Biochemist: This site on bacterial methylmalonyl-CoA epimerase mixes nonpolar side chains with charged groups and exposed backbone. How does a nanobody cover the greasy parts without depriving the polar ones of hydrogen bonds?

The target sequence is: MNLTLHHIGVLVKSIPESAAFYLQMGYELRSQIIHDPTQTAYVQFLKLPTDRSYLELISPDRPDGRLNNALQKGGGLNHVCYSTNDIDGCSAWLRDTGFFLIAEPVAAVAFDGRRVAWFRGRDRLLVELVEAGSEGAL

The starting nanobody is: QVQLQESGGGLVQPGGSLRLSCAASGDISSAEETGWYRQSPGKQRELVATILKSGTTVHVYSVKGRFTISRENAKNAWYLQMNSLKPEDTGVYYCHAFDRRIGQSWGQGTQVTVSS

Co-folded model of the target and the binder:
């Protein structure tokens, strides 16, 4: 099982306002704002030039729902995402070792149809898996 | 989606100035972000400058001190004043707006060419 940290997700009220803060810290934008209605979210990826992993800013696309509830409780650090060459095998292993499945692998807009899966970790960490992309892809 | 239209592009010598304008077809007062991106040949579209609803401005390092973004909600417009232009500023400039209720809007682009 080969996992690589892909991104840390941060739930924010306003992607443009939070992005402005991270740009002052030296982050660079690595995507435009992306709307994923299936994930009920807007997202934008940023990266420090020397980092291997992204920061993903997340905001709700609607006034109600799970992300909006979490945002009203303060938002902030939301999840970690690992990329894998075998999302189905990794998903099976996580379930067998006590991770709670939240969402089976489904195509994600942010990754041009590469699948993502969601788990609640043993220490209550929200974990995302994403299928590994080709060189140059998010 | 609002429709966006750029104007003010053209050919200019190094050291020259241009002022880009973006006109929106509708009210932009609720837009969280209005800004400018550019695309040079063979490169991806990149942020140049943005101005938030709060009035906070962000300029990327390569244009800081030379470009100034501004926004006029009453006219549904925003602008990019480009001074001290360099050949590396050459590209197609796109205006952009984000509103969480409407989504993203992009203009069709205006060519800026900085050449001797």
């Amino acid at each position: 099982m080969n996992l690589t940290l892909h991104h840390i997700g941060v739930l924010v009220k306003s992607i443009p306002e939070s992005a402005a803060f991270y740009l002052q810290m030296g982050y660079e934008l690595r995507s435009q704002i992306i709307h994923d209605p299936t994930q009920t979210a807007y997202v934008q990826f940023l990266k420090l030039p020397t980092d291997r992993s992204y920061l993903e800013l997340i905001s709700p696309d609607r006034p109600d729902g799970r992300l909006n509830n979490a945002l009203q409780k303060g938002g902030g650090l939301n999840h970690v995402c690992y990329s894998t060459n075998d999302i189905d095998g990794c998903s099976a292993w996580l379930r067998d070792t006590g991770f709670f499945l939240i969402a089976e692998p489904v195509a994600a807009v942010a990754f041009d149809g590469r699948r993502v899966a969601w788990f609640r970790g043993r220490d209550r960490l929200l974990v995302e898996l994403v299928e590994a992309g080709s060189e140059g892809a998010l | 989606q609002v429709q966006l239209q750029e104007s003010g592009g053209g050919l200019v010598q190094p050291g020259g100035s241009l002022r880009l304008s973006c006109a929106a077809s509708g009210d932009i007062s609720s837009a969280e972000e209005t800004g400018w991106y550019r695309q040079s040949p063979g490169k991806q579209r990149e942020l140049v400058a943005t101005i938030l609803k709060s009035g906070t401005t962000v300029h990327v390092y390569s244009v800081k001190g030379r470009f100034t973004i501004s926004r006029e909600n009453a006219k549904n417009a925003w602008y990019l004043q480009m001074n001290s232009l360099k050949p590396e500023d050459t590209g197609v400039y796109y205006c952009h707006a984000f509103d969480r209720r409407i989504g993203q809007s992009w203009g069709q682009g205006t060519q800026v060419t900085v050449s001797s």

Structural biologist: All the structures and binding effects we discuss are computed predictions, not measurements. Numbering runs sequentially along each chain, with no antibody scheme. At the start, the binder's Glu33, Leu52 and Phe98 gather around the target's helical Pro16, with Phe98 also touching target Ile33 and Tyr42. From the framework, Leu47 rests on target Leu29 and Trp106 on target Gln32.

Biochemist: The first step is Gln104Asn in CDR3. The glutamine lies against target Ile33 and hydrogen-bonds to its backbone. What does a shorter amide do?

Structural biologist: It is predicted to weaken binding, so the starting design remains the running best. No reliable pose emerges. Losing a methylene may put the backbone out of easy reach in this version of the binder.

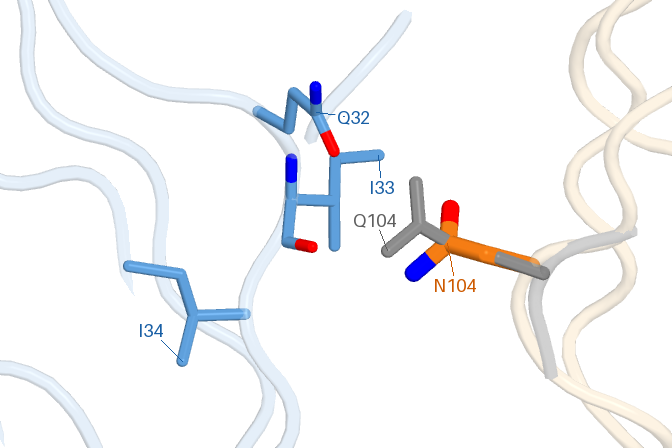
Gln104Asn is overlaid on the earlier pose near target Gln32, Ile33 and Ile34, with the old side chain gray, the new one orange and target residues blue. Here and below, any dashes link polar atoms that lie close in one sampled model; some don't hold up in repeat predictions, and the text doesn't count them.

Biochemist: Next is Ser54Arg in CDR2, where the serine only grazes target Glu17.

Structural biologist: That underperforms badly in silico and is dropped. The variant has no dependable placement on the target. A salt bridge looks tempting, but there may be too little room for arginine.

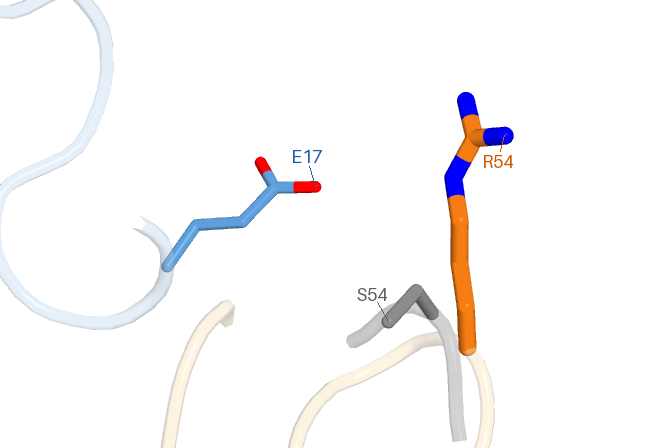
Ser54Arg is shown beside target Glu17.

Biochemist: What about Glu33Ala/Arg100Lys? In CDR1, Glu33 leans on target Pro16, while the backbone of Arg100 in CDR3 hydrogen-bonds to target Tyr42.

Structural biologist: The pair is predicted to strengthen binding and becomes the running best. Ala33 still touches Pro16. Lys100 lies against Tyr42 and hydrogen-bonds to target Ser59 and the backbone of target Lys13, and the binder's Glu32 gains a hydrogen bond to target Ser14. Alanine may spare the cost of burying a charge against proline, and lysine may fit its polar niche well, but neither can be credited separately.

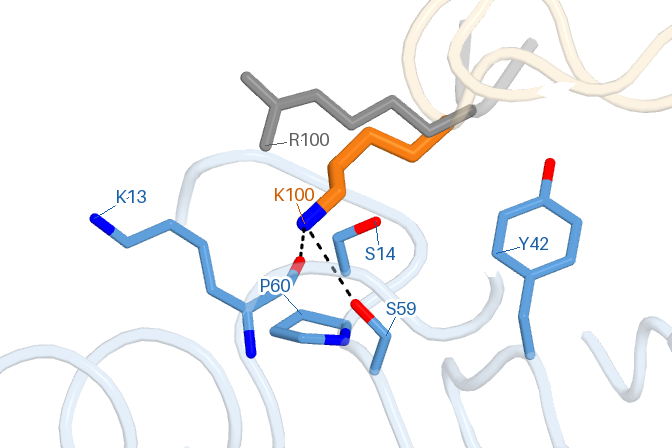
Arg100Lys is shown among target Lys13, Ser14, Tyr42, Ser59 and Pro60.

Biochemist: Then Lys100Ile puts a branched hydrocarbon in place of that lysine, with its contacts to target Lys13, Tyr42 and Ser59.

Structural biologist: Binding is predicted to weaken, and lysine stays. Isoleucine only skims those residues and the target's Pro60 and Asp61, and the bond from binder Glu32 to target Ser14 disappears. The niche seems to need reach and a hydrogen-bond donor, which isoleucine's side chain lacks.

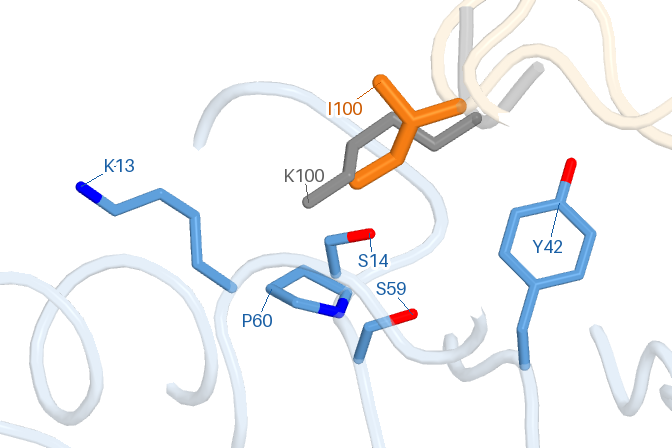
Lys100Ile is shown with target Lys13, Ser14, Tyr42, Ser59 and Pro60.

Biochemist: How does Lys53Ser fare? This CDR2 lysine has no lasting contact with the target.

Structural biologist: Predicted binding is essentially unchanged, and the mutation is not kept. Serine makes no lasting contact either, so the target probably senses little difference.

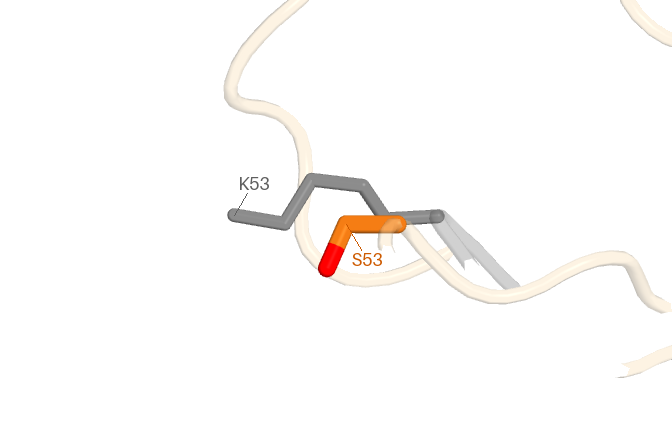
Lys53Ser is shown with no target residue near enough to draw.

Biochemist: Now Gln104Asn returns, on the binder carrying Ala33 and Lys100. The glutamine still touches target Ile33 and bonds to its backbone.

Structural biologist: This time it outperforms the running best in silico and is carried forward. Asparagine keeps the backbone hydrogen bond while giving up the packing. Perhaps the earlier pair of mutations seats CDR3 so that a shorter amide suffices, though the contacts don't explain the gain. The same mutation can have opposite effects in different backgrounds.

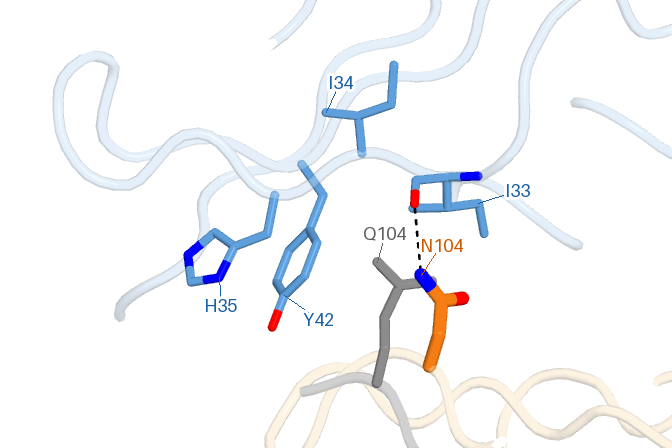
Gln104Asn is shown near target Ile33, Ile34, His35 and Tyr42.

Biochemist: And Thr57Ser, at a CDR2 position that doesn't consistently meet the target?

Structural biologist: It performs about equally in silico, so threonine stays. Serine also remains clear of the target, suggesting that the methyl group matters little to the interface.

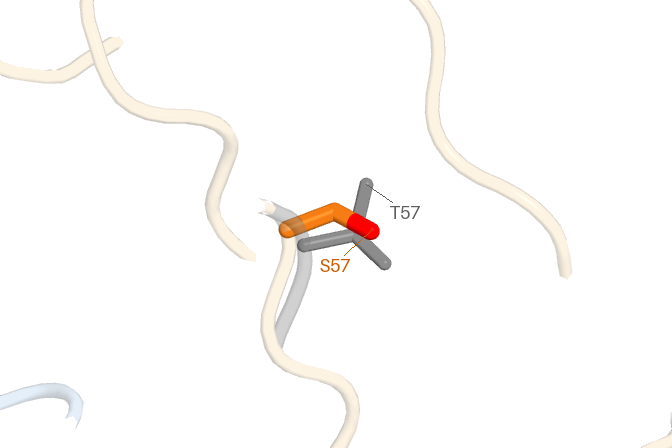
Thr57Ser is shown without any target residue in drawing range.

Biochemist: Gly103Leu adds a side chain in CDR3, where glycine just brushes target Tyr42.

Structural biologist: It is predicted to weaken binding sharply, and glycine is retained. The complex has no trustworthy pose. Leucine could crowd the tyrosine, or the loop may need a backbone shape that glycine adopts more easily.

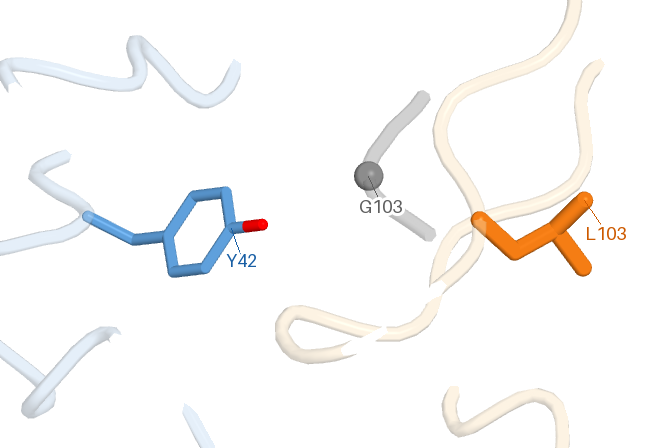
Gly103Leu is overlaid on the earlier pose beside target Tyr42.

Biochemist: What happens with Leu52Asn? That CDR2 leucine sits against target Pro16 and Glu17.

Structural biologist: The variant underperforms by a wide margin in silico and is discarded. Its position on the target is uncertain. Leucine likely covers the proline ring and the glutamate's methylenes, a nonpolar surface that would poorly repay an amide for shedding its water.

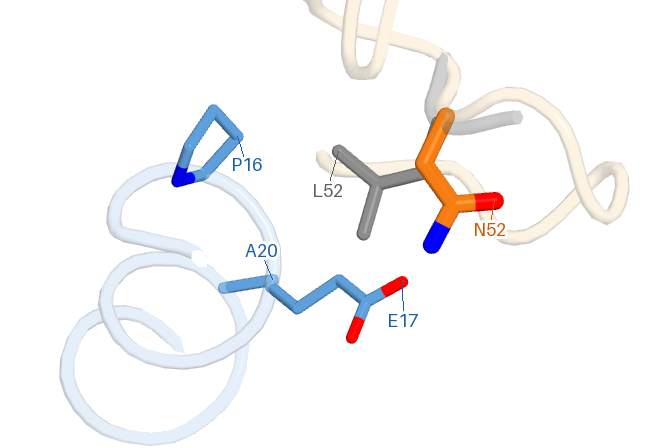
Leu52Asn is overlaid on the earlier pose with target Pro16, Glu17 and Ala20.

Biochemist: Take Val58Ile/Lys100Arg. The CDR2 valine touches target Ala20 and Leu23. Lys100 bonds to target Lys13 and Ser59, and meets Tyr42 through both packing and its own backbone.

Structural biologist: Together they are predicted to weaken binding greatly, and neither is kept. Ile58 touches Ala20 but loses Leu23, while Arg100 preserves the hydrogen bonds but no longer packs against Tyr42. Either larger side chain might spoil a close fit, so the blame can't be assigned.

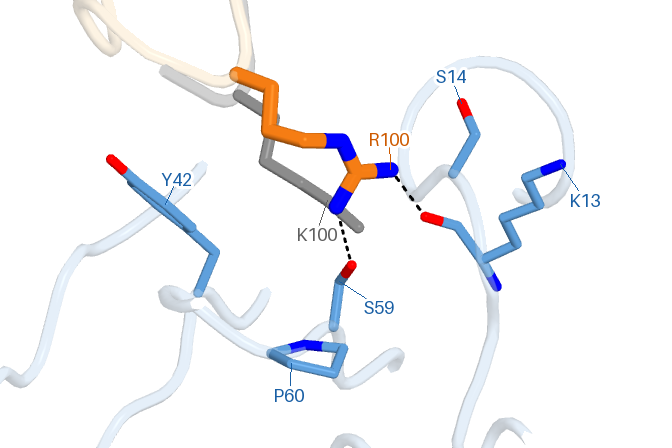
Lys100Arg is shown among target Lys13, Ser14, Tyr42, Ser59 and Pro60.

Biochemist: Next comes Glu32Ser/Val58Thr. The binder's Glu32 hydrogen-bonds to target Ser14, and Val58 still meets target Ala20 and Leu23.

Structural biologist: This falls far below the running best in silico and is set aside. No convincing pose is found. Serine may be too short to reach Ser14, and threonine would bring a hydroxyl to a nonpolar patch. Either or both could be responsible.

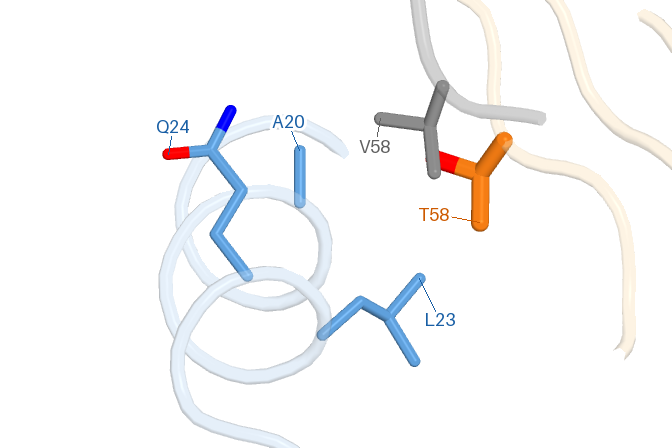
Val58Thr is shown beside target Ala20, Leu23 and Gln24.

Biochemist: What of Thr56Arg? This CDR2 threonine has no regular partner on the target.

Structural biologist: Arginine is predicted to strengthen binding and joins the running best. It reaches target Phe21, and the binder's Ser54 now hydrogen-bonds to target Glu17. A long side chain with a flat, cationic end suits an aromatic ring, and that contact may steady CDR2 against the helix.

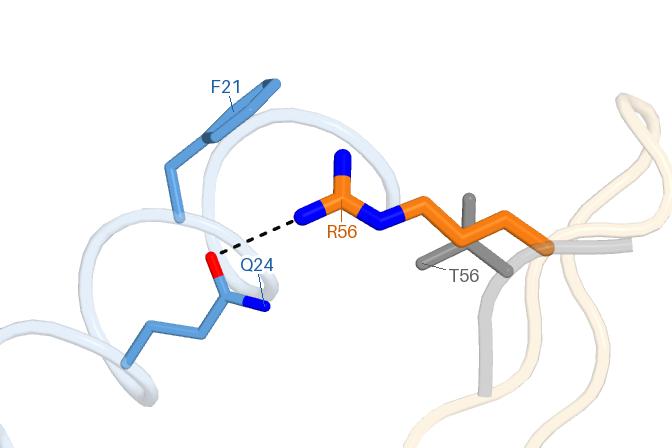
Thr56Arg is shown with target Phe21 and Gln24.

Biochemist: Lys53Ser comes up again, now that the lysine lightly touches target Glu17.

Structural biologist: There is no appreciable change in predicted binding, and lysine stays. Serine makes the same glancing contact, so the lysine's charge apparently contributes little despite the nearby glutamate.

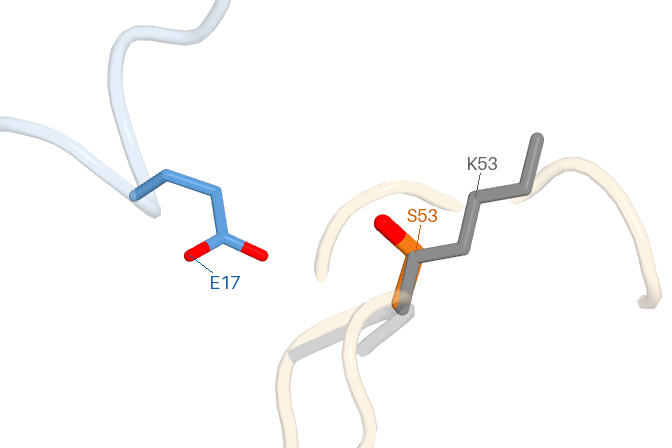
Lys53Ser is shown near target Glu17.

Biochemist: Consider Arg56Trp/Lys100Asp. The arginine rests on target Phe21, and the lysine engages target Lys13, Tyr42 and Ser59.

Structural biologist: The combination underperforms severely in silico and is rejected. The binder takes a different pose, with Trp56 on target Pro16 and Glu17. Asp100 moves against target Ser31 and Gln32, bonding to the latter's side chain and backbone. Aspartate cannot replace lysine as a donor, and tryptophan may be too bulky, but their effects are entangled. New contacts need not make up for those abandoned.

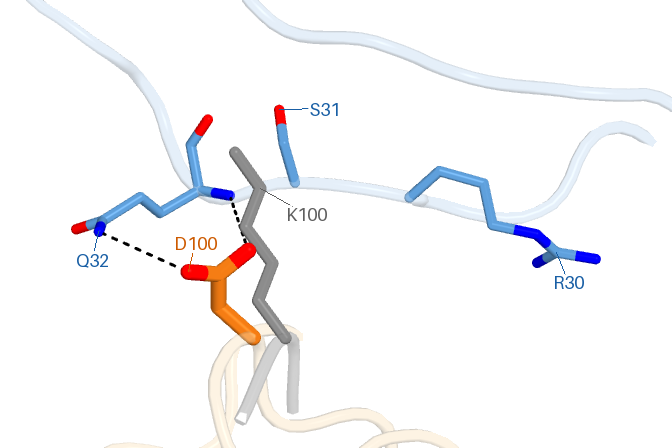
Lys100Asp is shown near target Arg30, Ser31 and Gln32, with the old binder overlaid on the new pose.

Biochemist: And Arg56Ser alone, shortening the side chain that meets target Phe21?

Structural biologist: It is predicted to weaken binding, so arginine remains. Serine has no steady contact, and the bond between binder Ser54 and target Glu17 goes too. That supports the idea that reaching Phe21 helps position the loop.

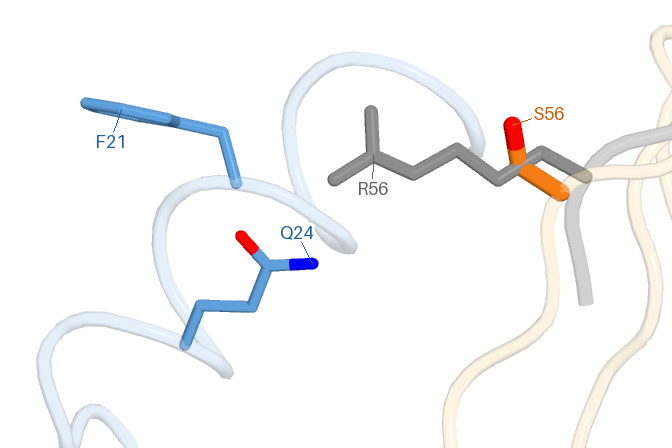
Arg56Ser is shown with target Phe21 and Gln24.

Biochemist: How about Val58Met? In the running best, the valine sits on target Ala20.

Structural biologist: Methionine underperforms heavily in silico and is not adopted. It keeps Ala20 and extends to target Gln24, but binder Glu32 loses its packing against target Pro16. The longer side chain may shift the binder, gaining contact in one place at the expense of another.

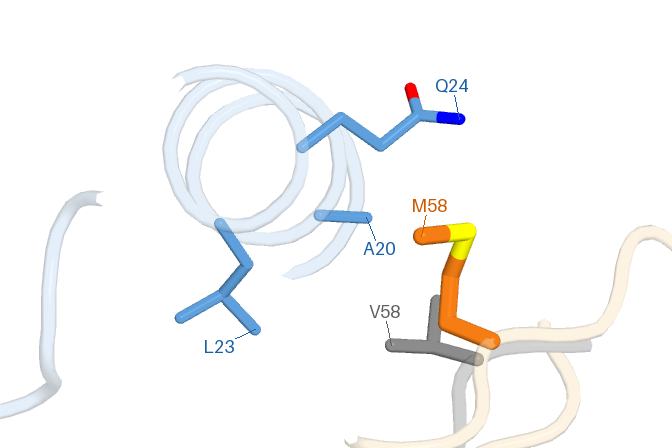
Val58Met is shown beside target Ala20, Leu23 and Gln24.

Biochemist: Then there is Arg56Lys/Asp99Glu, both preserving charge. Arg56 contacts target Phe21, and Asp99 in CDR3 grazes target Tyr42.

Structural biologist: The pair is predicted to weaken binding and is left out. Glu99 still only grazes Tyr42. Lys56 loses Phe21 and merely brushes target Gln24, and the bond from binder Ser54 to target Glu17 is lost. Arginine's shape may matter beyond its charge, although an effect of Glu99 can't be excluded.

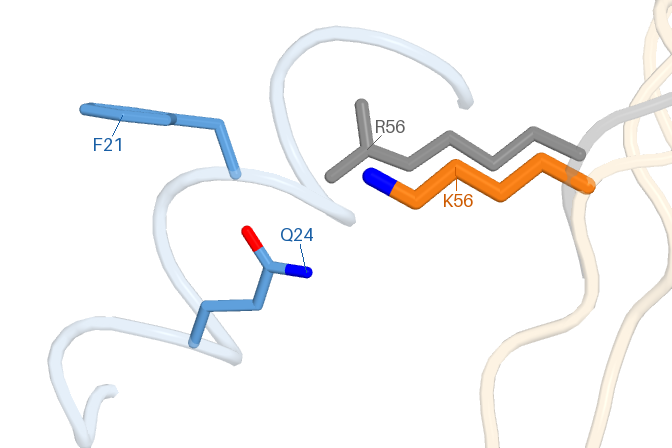
Arg56Lys is shown with target Phe21 and Gln24.

Biochemist: Which design comes out best overall?

Structural biologist: The one carrying Glu33Ala/Thr56Arg/Arg100Lys/Gln104Asn. It far outperforms the start in silico, though confidence in its predicted interface is only moderate.

Its sequence is: QVQLQESGGGLVQPGGSLRLSCAASGDISSAEATGWYRQSPGKQRELVATILKSGRTVHVYSVKGRFTISRENAKNAWYLQMNSLKPEDTGVYYCHAFDKRIGNSWGQGTQVTVSS

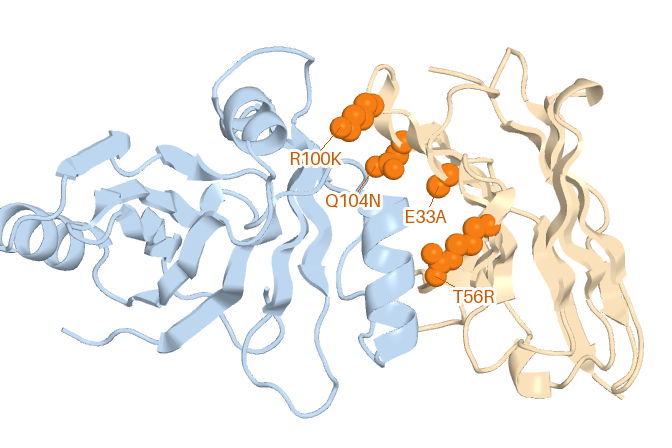
The whole final complex shows the target in pale blue and the binder in pale orange, with side chains that differ from the start as orange spheres.

Biochemist: So what does this target want from a binder?

Structural biologist: Along the target's helix, the predictions favor close nonpolar packing: binder Ala33, Leu52 and Phe98 around Pro16, and a compact Val58 on Ala20. They also favor a long arginine at binder position 56 reaching Phe21, with a small Ser54 bonding to Glu17.

For the polar groups, they favor Lys100 donating to target Ser59 and the Lys13 backbone while lying on Tyr42, and Glu32 bonding to target Ser14. The backbone of target Ile33 takes an amide at position 104, with asparagine preferred only in the background containing Ala33 and Lys100. The binder's framework completes the interface, with Leu47 on target Leu29 and Tyr37, Arg45 and Trp106 at target Gln32, though no step varies these.

Binder positions 53 and 57 tolerate serine without benefit. The predictions argue against bulk at 54 or 103, a polar replacement at 52, extra length at 58, a short side chain at 56, and a purely nonpolar one at 100.